Side chain edits in a minibinder against a CopG domain protein

The starting design is a 72-residue minibinder that lays three strands across a helix of its target, a ribbon-helix-helix CopG domain-containing protein from Bacillales. All structures and outcomes here are computed predictions, untested by experiment.

Target sequence: MNTSLQVRISKDLKERFQQVAKENNKDTSTLIRDWISSYVAKHQKPDEEVAAELYMAGYELQQVLGGREYVSKEFANQLQEYSLTDQKQFSQLVLSTYLDLELTVPSIVSKTYQGFAYSQMFLLGLVGDKPAGFNEKQNRTI

Starting binder sequence: SENERQLERIEELIDRAFDTGDERDIRALKRAAKRFARKHGLFVYIRVDPFLVGVMFFRNGDVVYALMRNVQ

Folding the sequences together gives this model.
């Protein structure tokens, strides 16, 4: 289940890292695990099937709200901020929205916790923003 | 443009597959979507459920088109 990753660093850097961590009451292994987790969350992308399901879940929520114009700017802006800064808060806000609407939460929605690219795909479906690439027709929802 | 016309046709097939639920209409949708994807070197994802019919096209992991119909 658990494994290790070995990296070589200078003795001086290691000692300074350990001392600074102690001065800030931080466990060095926890710091490293958190940094690795943050890197993965920022850079990992869903495969296309997961991305599509996230987008479609966002779109379904948009339609329950009454369509694109009924997704408030305040709600969308808060989700965008959380997508950049706090995946836990993103997922919690989305889950609370489903609960407030008395809706069953689609299982794919839990994947918004995994990282920026996951939560962004849900948000793109919710607000219907134009993705990069081919021209134009992404603005047309049916 | 020709791409716009082909996407409009796929939207029509989405609507028909959603409205009828008929296997022939679903197959026609899948065929048209897969043909468009092959023509443009895209990955295609197709979902046909009682409450959502949708087609998404990707290039290099990025969504380039999203077309769907939903009851809500």
């Amino acid at each position: 289940m658990n494994t290790s990753l070995q990296v070589r660093i200078s003795k001086d850097l290691k000692e300074r890292f350990q001392q600074v961590a102690k001065e800030n009451n931080k466990d060095t292994s926890t710091l490293i695990r958190d940094w690795i987790s943050s890197y993965v969350a920022k850079h990992q992308k869903p495969d296309e099937e997961v991305a599509a399901e996230l987008y479609m879940a966002g779109y379904e929520l948009q339609q329950v709200l009454g369509g694109r114009e009924y997704v408030s700017k305040e709600f969308a802006n808060q989700l965008q901020e959380y997508s950049l800064t706090d995946q836990k808060q993103f997922s919690q806000l989305v889950l609370s929205t489903y609960l407030d609407l008395e809706l069953t939460v689609p299982s794919i929605v839990s994947k918004t916790y995994q990282g920026f690219a996951y939560s962004q795909m849900f948000l793109l479906g919710l607000v219907g923003d134009k993705p990069a690439g081919f021209n134009e027709k992404q603005n047309r929802t049916i | 443009s020709e791409n716009e016309r082909q996407l409009e046709r796929i939207e029509e097939l989405i609507d028909r597959a959603f409205d009828t639920g008929d296997e022939r209409d679903i197959r026609a949708l899948k065929r048209a979507a897969k043909r468009f994807a092959r023509k443009h070197g895209l990955f295609v994802y197709i979902r046909v459920d009682p409450f959502l019919v949708g087609v998404m096209f990707f290039r290099n992991g990025d969504v380039v088109y999203a077309l769907m119909r939903n009851v809500q």

Binder Tyr45, Leu52, Met56, Phe58, Ala66 and Met68 cover a largely nonpolar stripe formed by target Ala51, Ala52, Tyr55, Met56 and Tyr59. Acidic target residues Glu48, Glu53 and Glu60 border it. Each trial edits the binder and is compared with the running best, which changes only when a variant improves on it.

What follows from changing phenylalanine 43 to arginine and phenylalanine 51 to arginine? Predicted affinity rises, and both edits carry forward. Arg43 keeps the contact with target Glu48 and adds a salt bridge, suggesting that this carboxylate prefers a polar partner. Position 51 has no steady contact either way, but the pose shifts, so credit is uncertain.

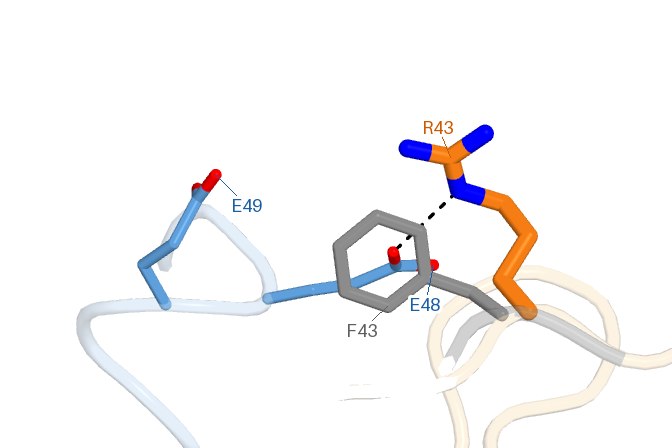
Phenylalanine 43 to arginine beside target Glu48 and Glu49, with the old side chain gray, the new one orange and target residues blue. Here and below, any dashes link polar atoms that lie close in one sampled model; a bond that most other predictions lack is treated as absent in the text.

How do arginine 43 to aspartate and tyrosine 65 to valine fare? Predicted affinity falls sharply, and no reliable pose emerges. Aspartate may repel target Glu48, while valine may not reach target Phe134 as the tyrosine does.

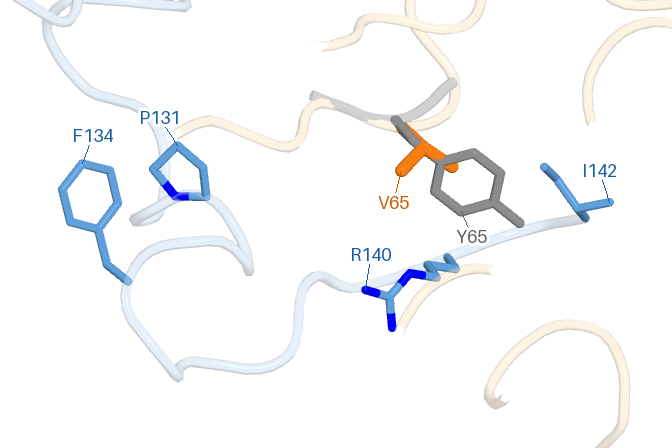
Tyrosine 65 to valine near target Pro131 and Phe134.

What about glutamate 8 to lysine with glycine 61 to proline? The calculation strongly disfavors the pair and cannot place the binder confidently. Lysine would forfeit a salt bridge with target Lys137, and proline may strain a loop that grazes target Lys45 and Glu48.

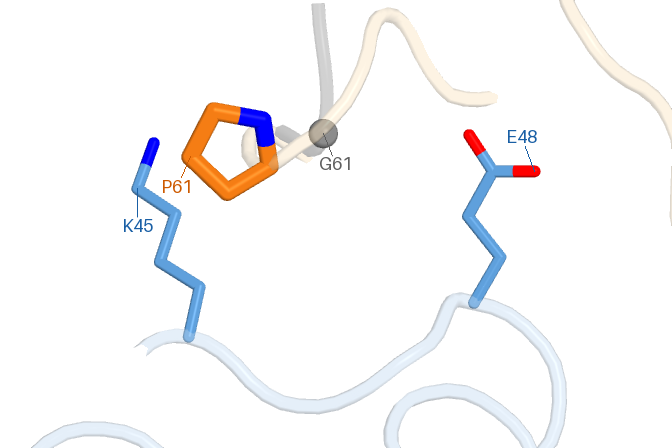
Glycine 61 to proline, laid onto the earlier pose, near target Lys45 and Glu48.

What do glutamate 4 to alanine and tyrosine 45 to glycine do? They are predicted to weaken binding, leaving the pose uncertain. Glu4 hydrogen bonds to target Asn135, and Tyr45 to target Glu53 while covering target Glu49, Ala52 and Met56. The small replacements probably supply little of this.

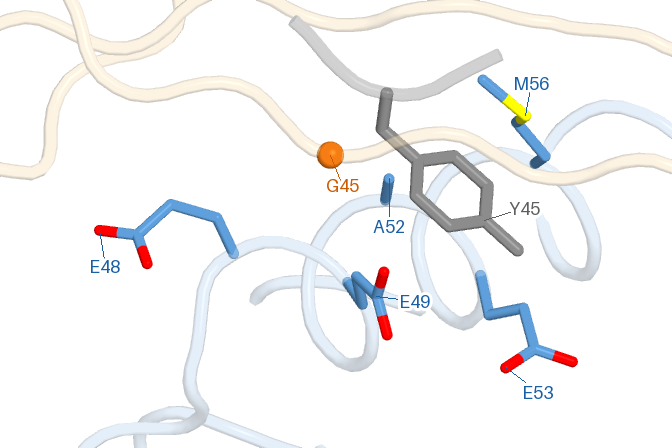
Tyrosine 45 to glycine opposite target Glu49, Ala52, Glu53 and Met56.

Where do phenylalanine 58 to tyrosine and valine 63 to methionine lead? Predicted affinity decreases greatly, with no dependable pose. Phe58 rests against target Glu48, Ala51 and Ala52, where a hydroxyl may be hard to bury. Methionine could crowd target Met121, which the valine already touches.

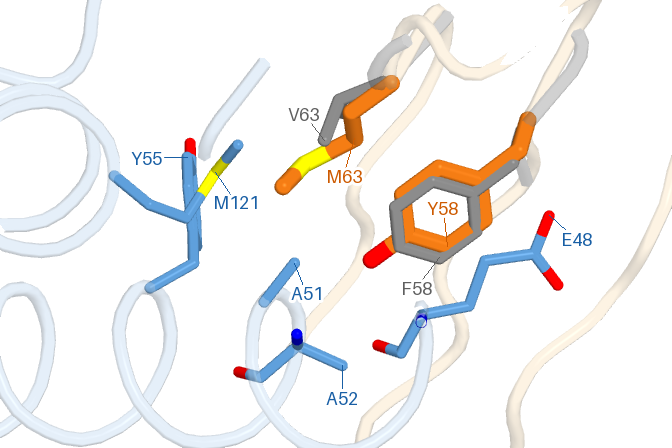
Phenylalanine 58 to tyrosine and valine 63 to methionine, laid onto the earlier pose, near target Ala51, Ala52 and Met121.

What is the effect of arginine 43 to asparagine and glutamine 72 to histidine? Predicted affinity is about unchanged, and neither is kept. Asn43 hydrogen bonds to target Glu48, so a neutral polar partner may substitute for the salt bridge. His72 loses only a glancing contact with target Gln63.

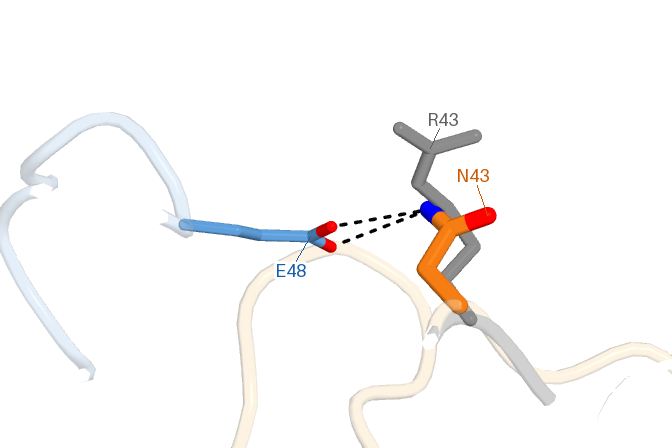
Arginine 43 to asparagine beside target Glu48.

How does the design take glutamate 11 to arginine and methionine 68 to phenylalanine? The pair is expected to reduce affinity greatly, and its placement is unresolved. Met68 nestles among target Tyr55, Met56 and Tyr59, where a rigid ring may fit poorly. Glu11 only brushes target Lys137 and Arg140.

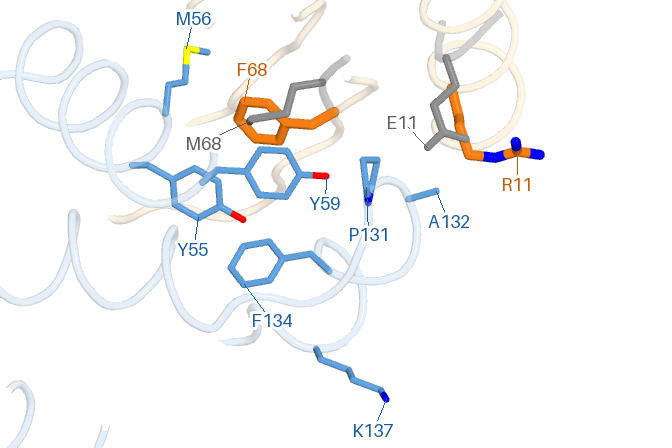
Methionine 68 to phenylalanine and glutamate 11 to arginine, with target Tyr55, Met56, Tyr59 and Lys137.

And leucine 52 to threonine with aspartate 62 to glutamate? Predicted affinity falls, without a trustworthy pose. Threonine offers less nonpolar surface where leucine meets target Met56 and Glu60, and the longer acid may disturb the salt bridge to target Lys45.

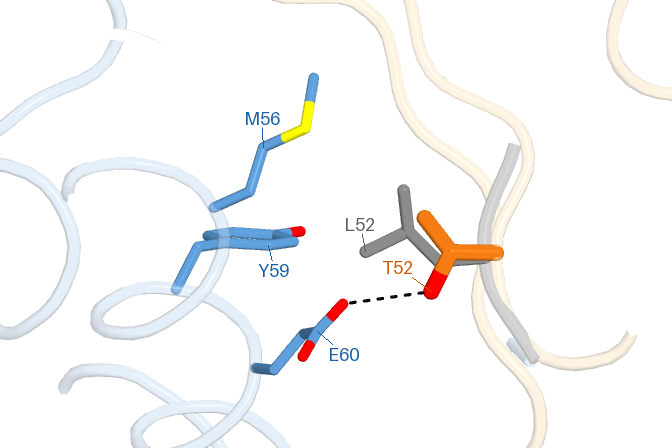
Leucine 52 to threonine near target Met56, Tyr59 and Glu60.

What comes of glycine 54 to valine and asparagine 70 to lysine? The calculation disfavors them and settles on no clear pose. Gly54 lies just against target Met56, and Asn70 against target Tyr59, so either larger replacement may lack room.

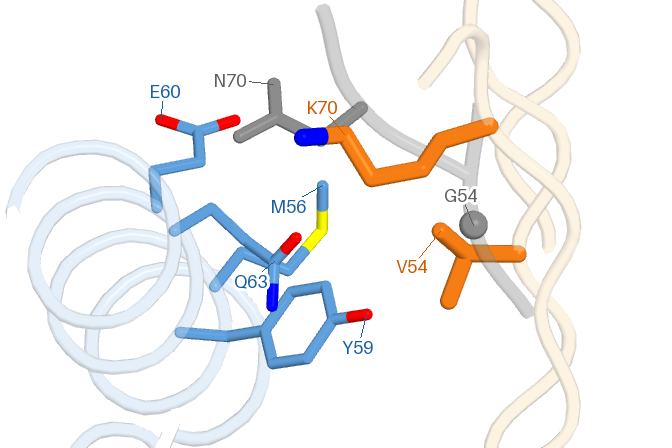
Glycine 54 to valine and asparagine 70 to lysine near target Met56 and Tyr59.

What happens with glutamate 11 to arginine and valine 63 to proline? Predicted affinity increases, giving a new running best. Arg11 reaches target Ala132, and proline preserves the contact with target Met121. The pose shifts, separating binder Met56 from target Met56. Neither edit is isolated, but tolerance of Arg11 here points to Phe68 as the earlier problem.

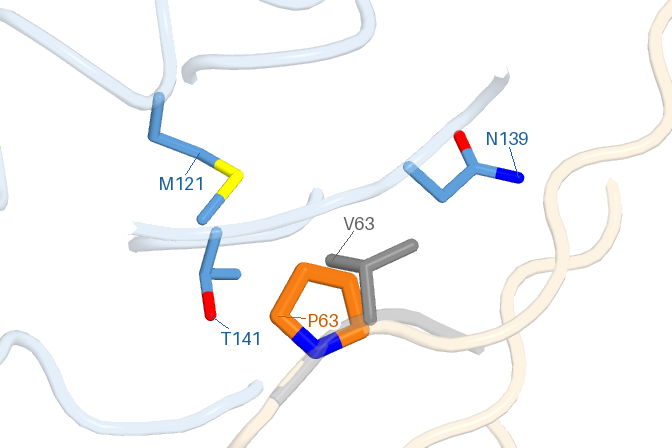
Valine 63 to proline beside target Met121.

How do alanine 66 to arginine and asparagine 70 to glutamine compare with that design? They are predicted to weaken binding substantially. Arg66 still touches target Tyr55, and Gln70 adds target Glu60 to its contacts with target Tyr59 and Gln63. These contacts do not explain the loss, though a shifted pose suggests crowding.

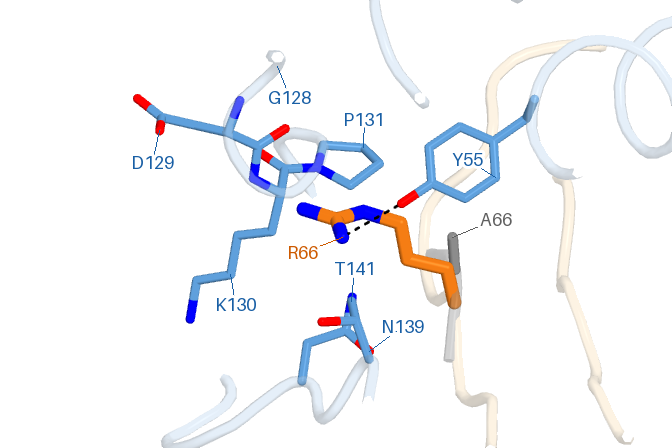
Alanine 66 to arginine near target Tyr55, Asp129 and Lys130.

What about valine 64 to leucine with alanine 66 to histidine? This trial is strongly disfavored by the calculation, and the binder's position is uncertain. Val64 only skims target Gln138 and Asn139, whereas Ala66 sits against target Tyr55, where a ring may not fit.

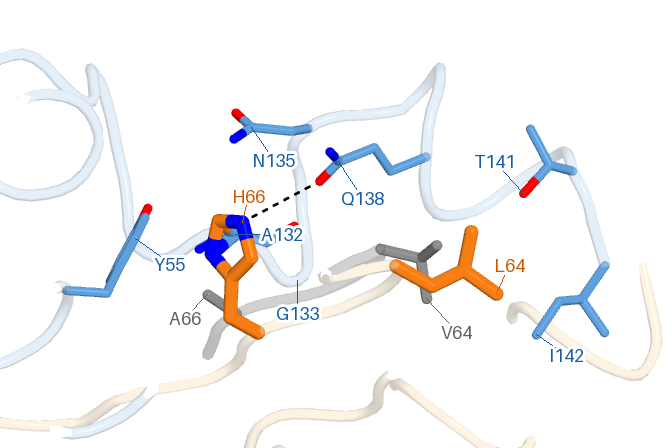
Alanine 66 to histidine and valine 64 to leucine near target Tyr55 and Gln138.

What do arginine 11 to tryptophan and asparagine 70 to alanine bring? Predicted affinity rises sharply, and both join the running best. Trp11 gives up target Ala132 and finds no steady partner. Ala70 keeps target Tyr59 and Gln63 and adds target Glu60, while binder Gln72 gains a hydrogen bond to the backbone of target Gly66. Alanine may let this end settle closer, although binder Tyr45 and Arg47 lose some contact with target Glu53, and tryptophan could contribute indirectly.

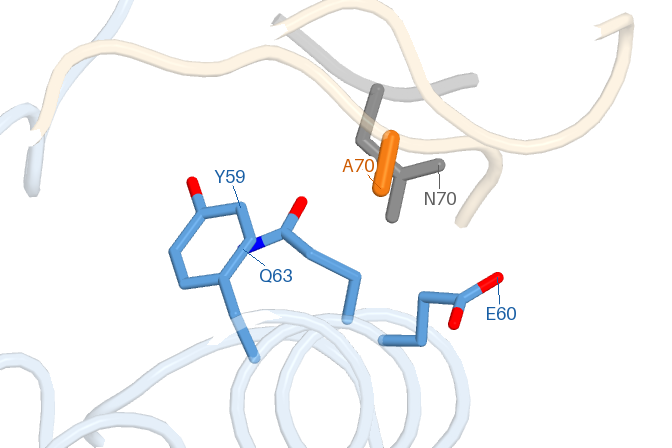
Asparagine 70 to alanine against target Tyr59, Glu60 and Gln63.

How do leucine 52 to threonine and methionine 68 to tyrosine perform? They are expected to reduce affinity markedly. Thr52 hydrogen bonds to target Glu60, and Tyr68 adds a backbone hydrogen bond with target Tyr59. However, binder Tyr45 loses target Met56 and binder Phe58 loses target Ala52, suggesting that the new bonds cannot repay poorer packing.

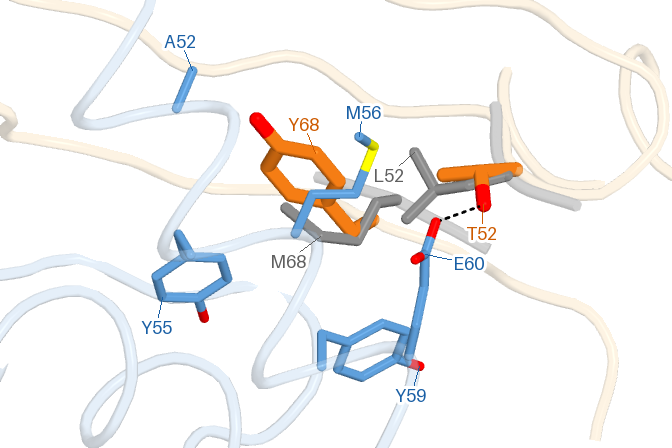
Methionine 68 to tyrosine and leucine 52 to threonine near target Tyr55, Met56, Tyr59 and Glu60.

What follows from leucine 7 to histidine and glycine 61 to glutamine? Predicted affinity holds roughly steady, and the running best stands. His7 loses target Phe134, while Gln61 merely grazes target Glu48. Renewed contacts of binder Tyr45 and Arg47 with target Glu53 may compensate.

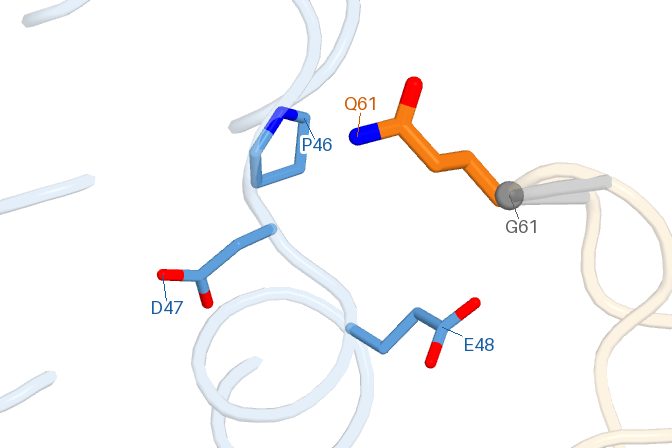
Glycine 61 to glutamine near target Pro46, Asp47 and Glu48.

And arginine 47 to tyrosine with valine 55 to leucine? Predicted affinity decreases steeply, with no convincing pose. Arg47 lies along target Met56 and pairs with target Glu60, a salt bridge tyrosine cannot make. Val55 hardly meets the target, so leucine might instead disturb the binder's fold.

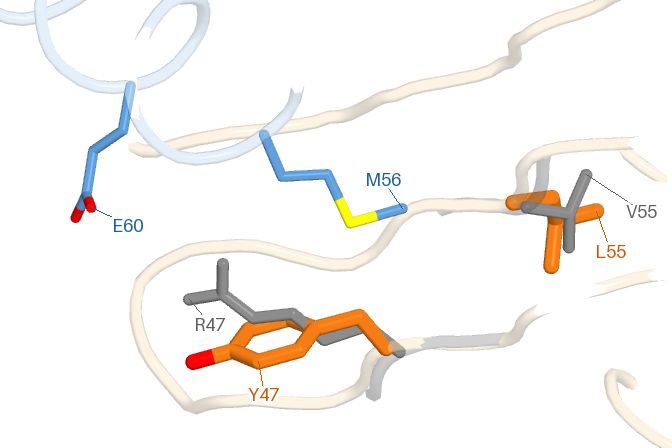
Arginine 47 to tyrosine and valine 55 to leucine near target Met56 and Glu60.

What results from arginine 69 to glutamate and alanine 70 to leucine? The calculation strongly disfavors them. Position 69 has no steady target contact either way. Leu70 retains alanine's partners, but the pose shifts, binder Gln72 loses target Gly66, and binder Asp62 loses its salt bridge to target Lys45. The extra bulk may wedge the strand away.

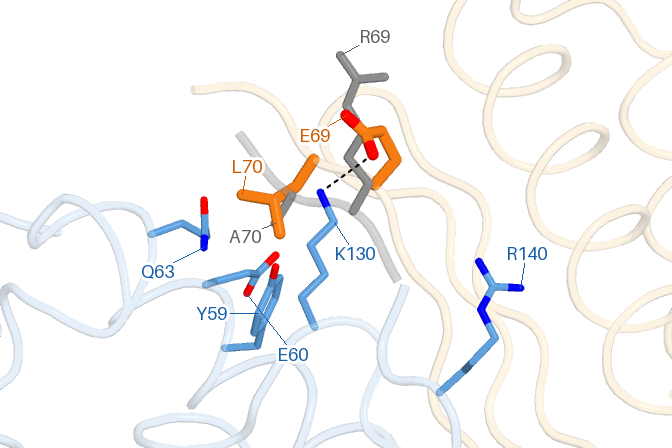
Alanine 70 to leucine and arginine 69 to glutamate, with target Tyr59, Glu60 and Gln63.

The best design overall carries Trp11, Arg43, Arg51, Pro63 and Ala70. Its predicted affinity is far above that of the start, and its interface is confidently modelled.

Final binder sequence: SENERQLERIWELIDRAFDTGDERDIRALKRAAKRFARKHGLRVYIRVDPRLVGVMFFRNGDPVYALMRAVQ

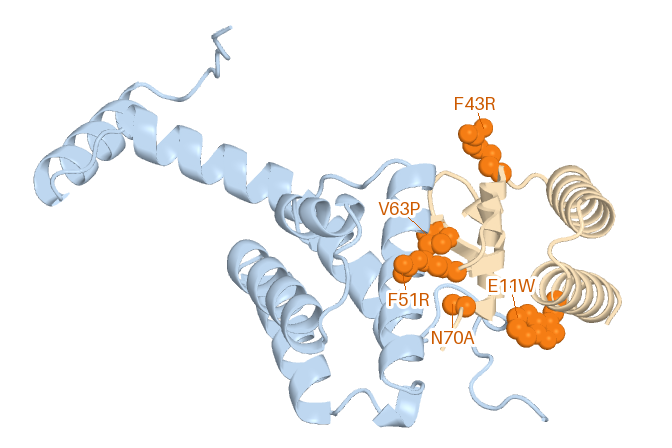
The final complex, with the target pale blue, the binder pale orange and side chains that differ from the start as orange spheres.

The predictions favor a close nonpolar fit along the target helix, carried by binder Tyr45, Leu52, Met56, Phe58 and a flexible Met68, with small side chains at binder positions 54, 66 and 70 and a compact one at 63. Around this core they favor complementary polar partners: arginine or asparagine at 43 for target Glu48, Arg47 for target Glu60, and Asp62 for target Lys45. They argue against bulk at 66 or 70, rings at 68, threonine at 52, an acid at 43 and removing the ring at 45. Because the edits come in pairs, each single-position preference remains an inference.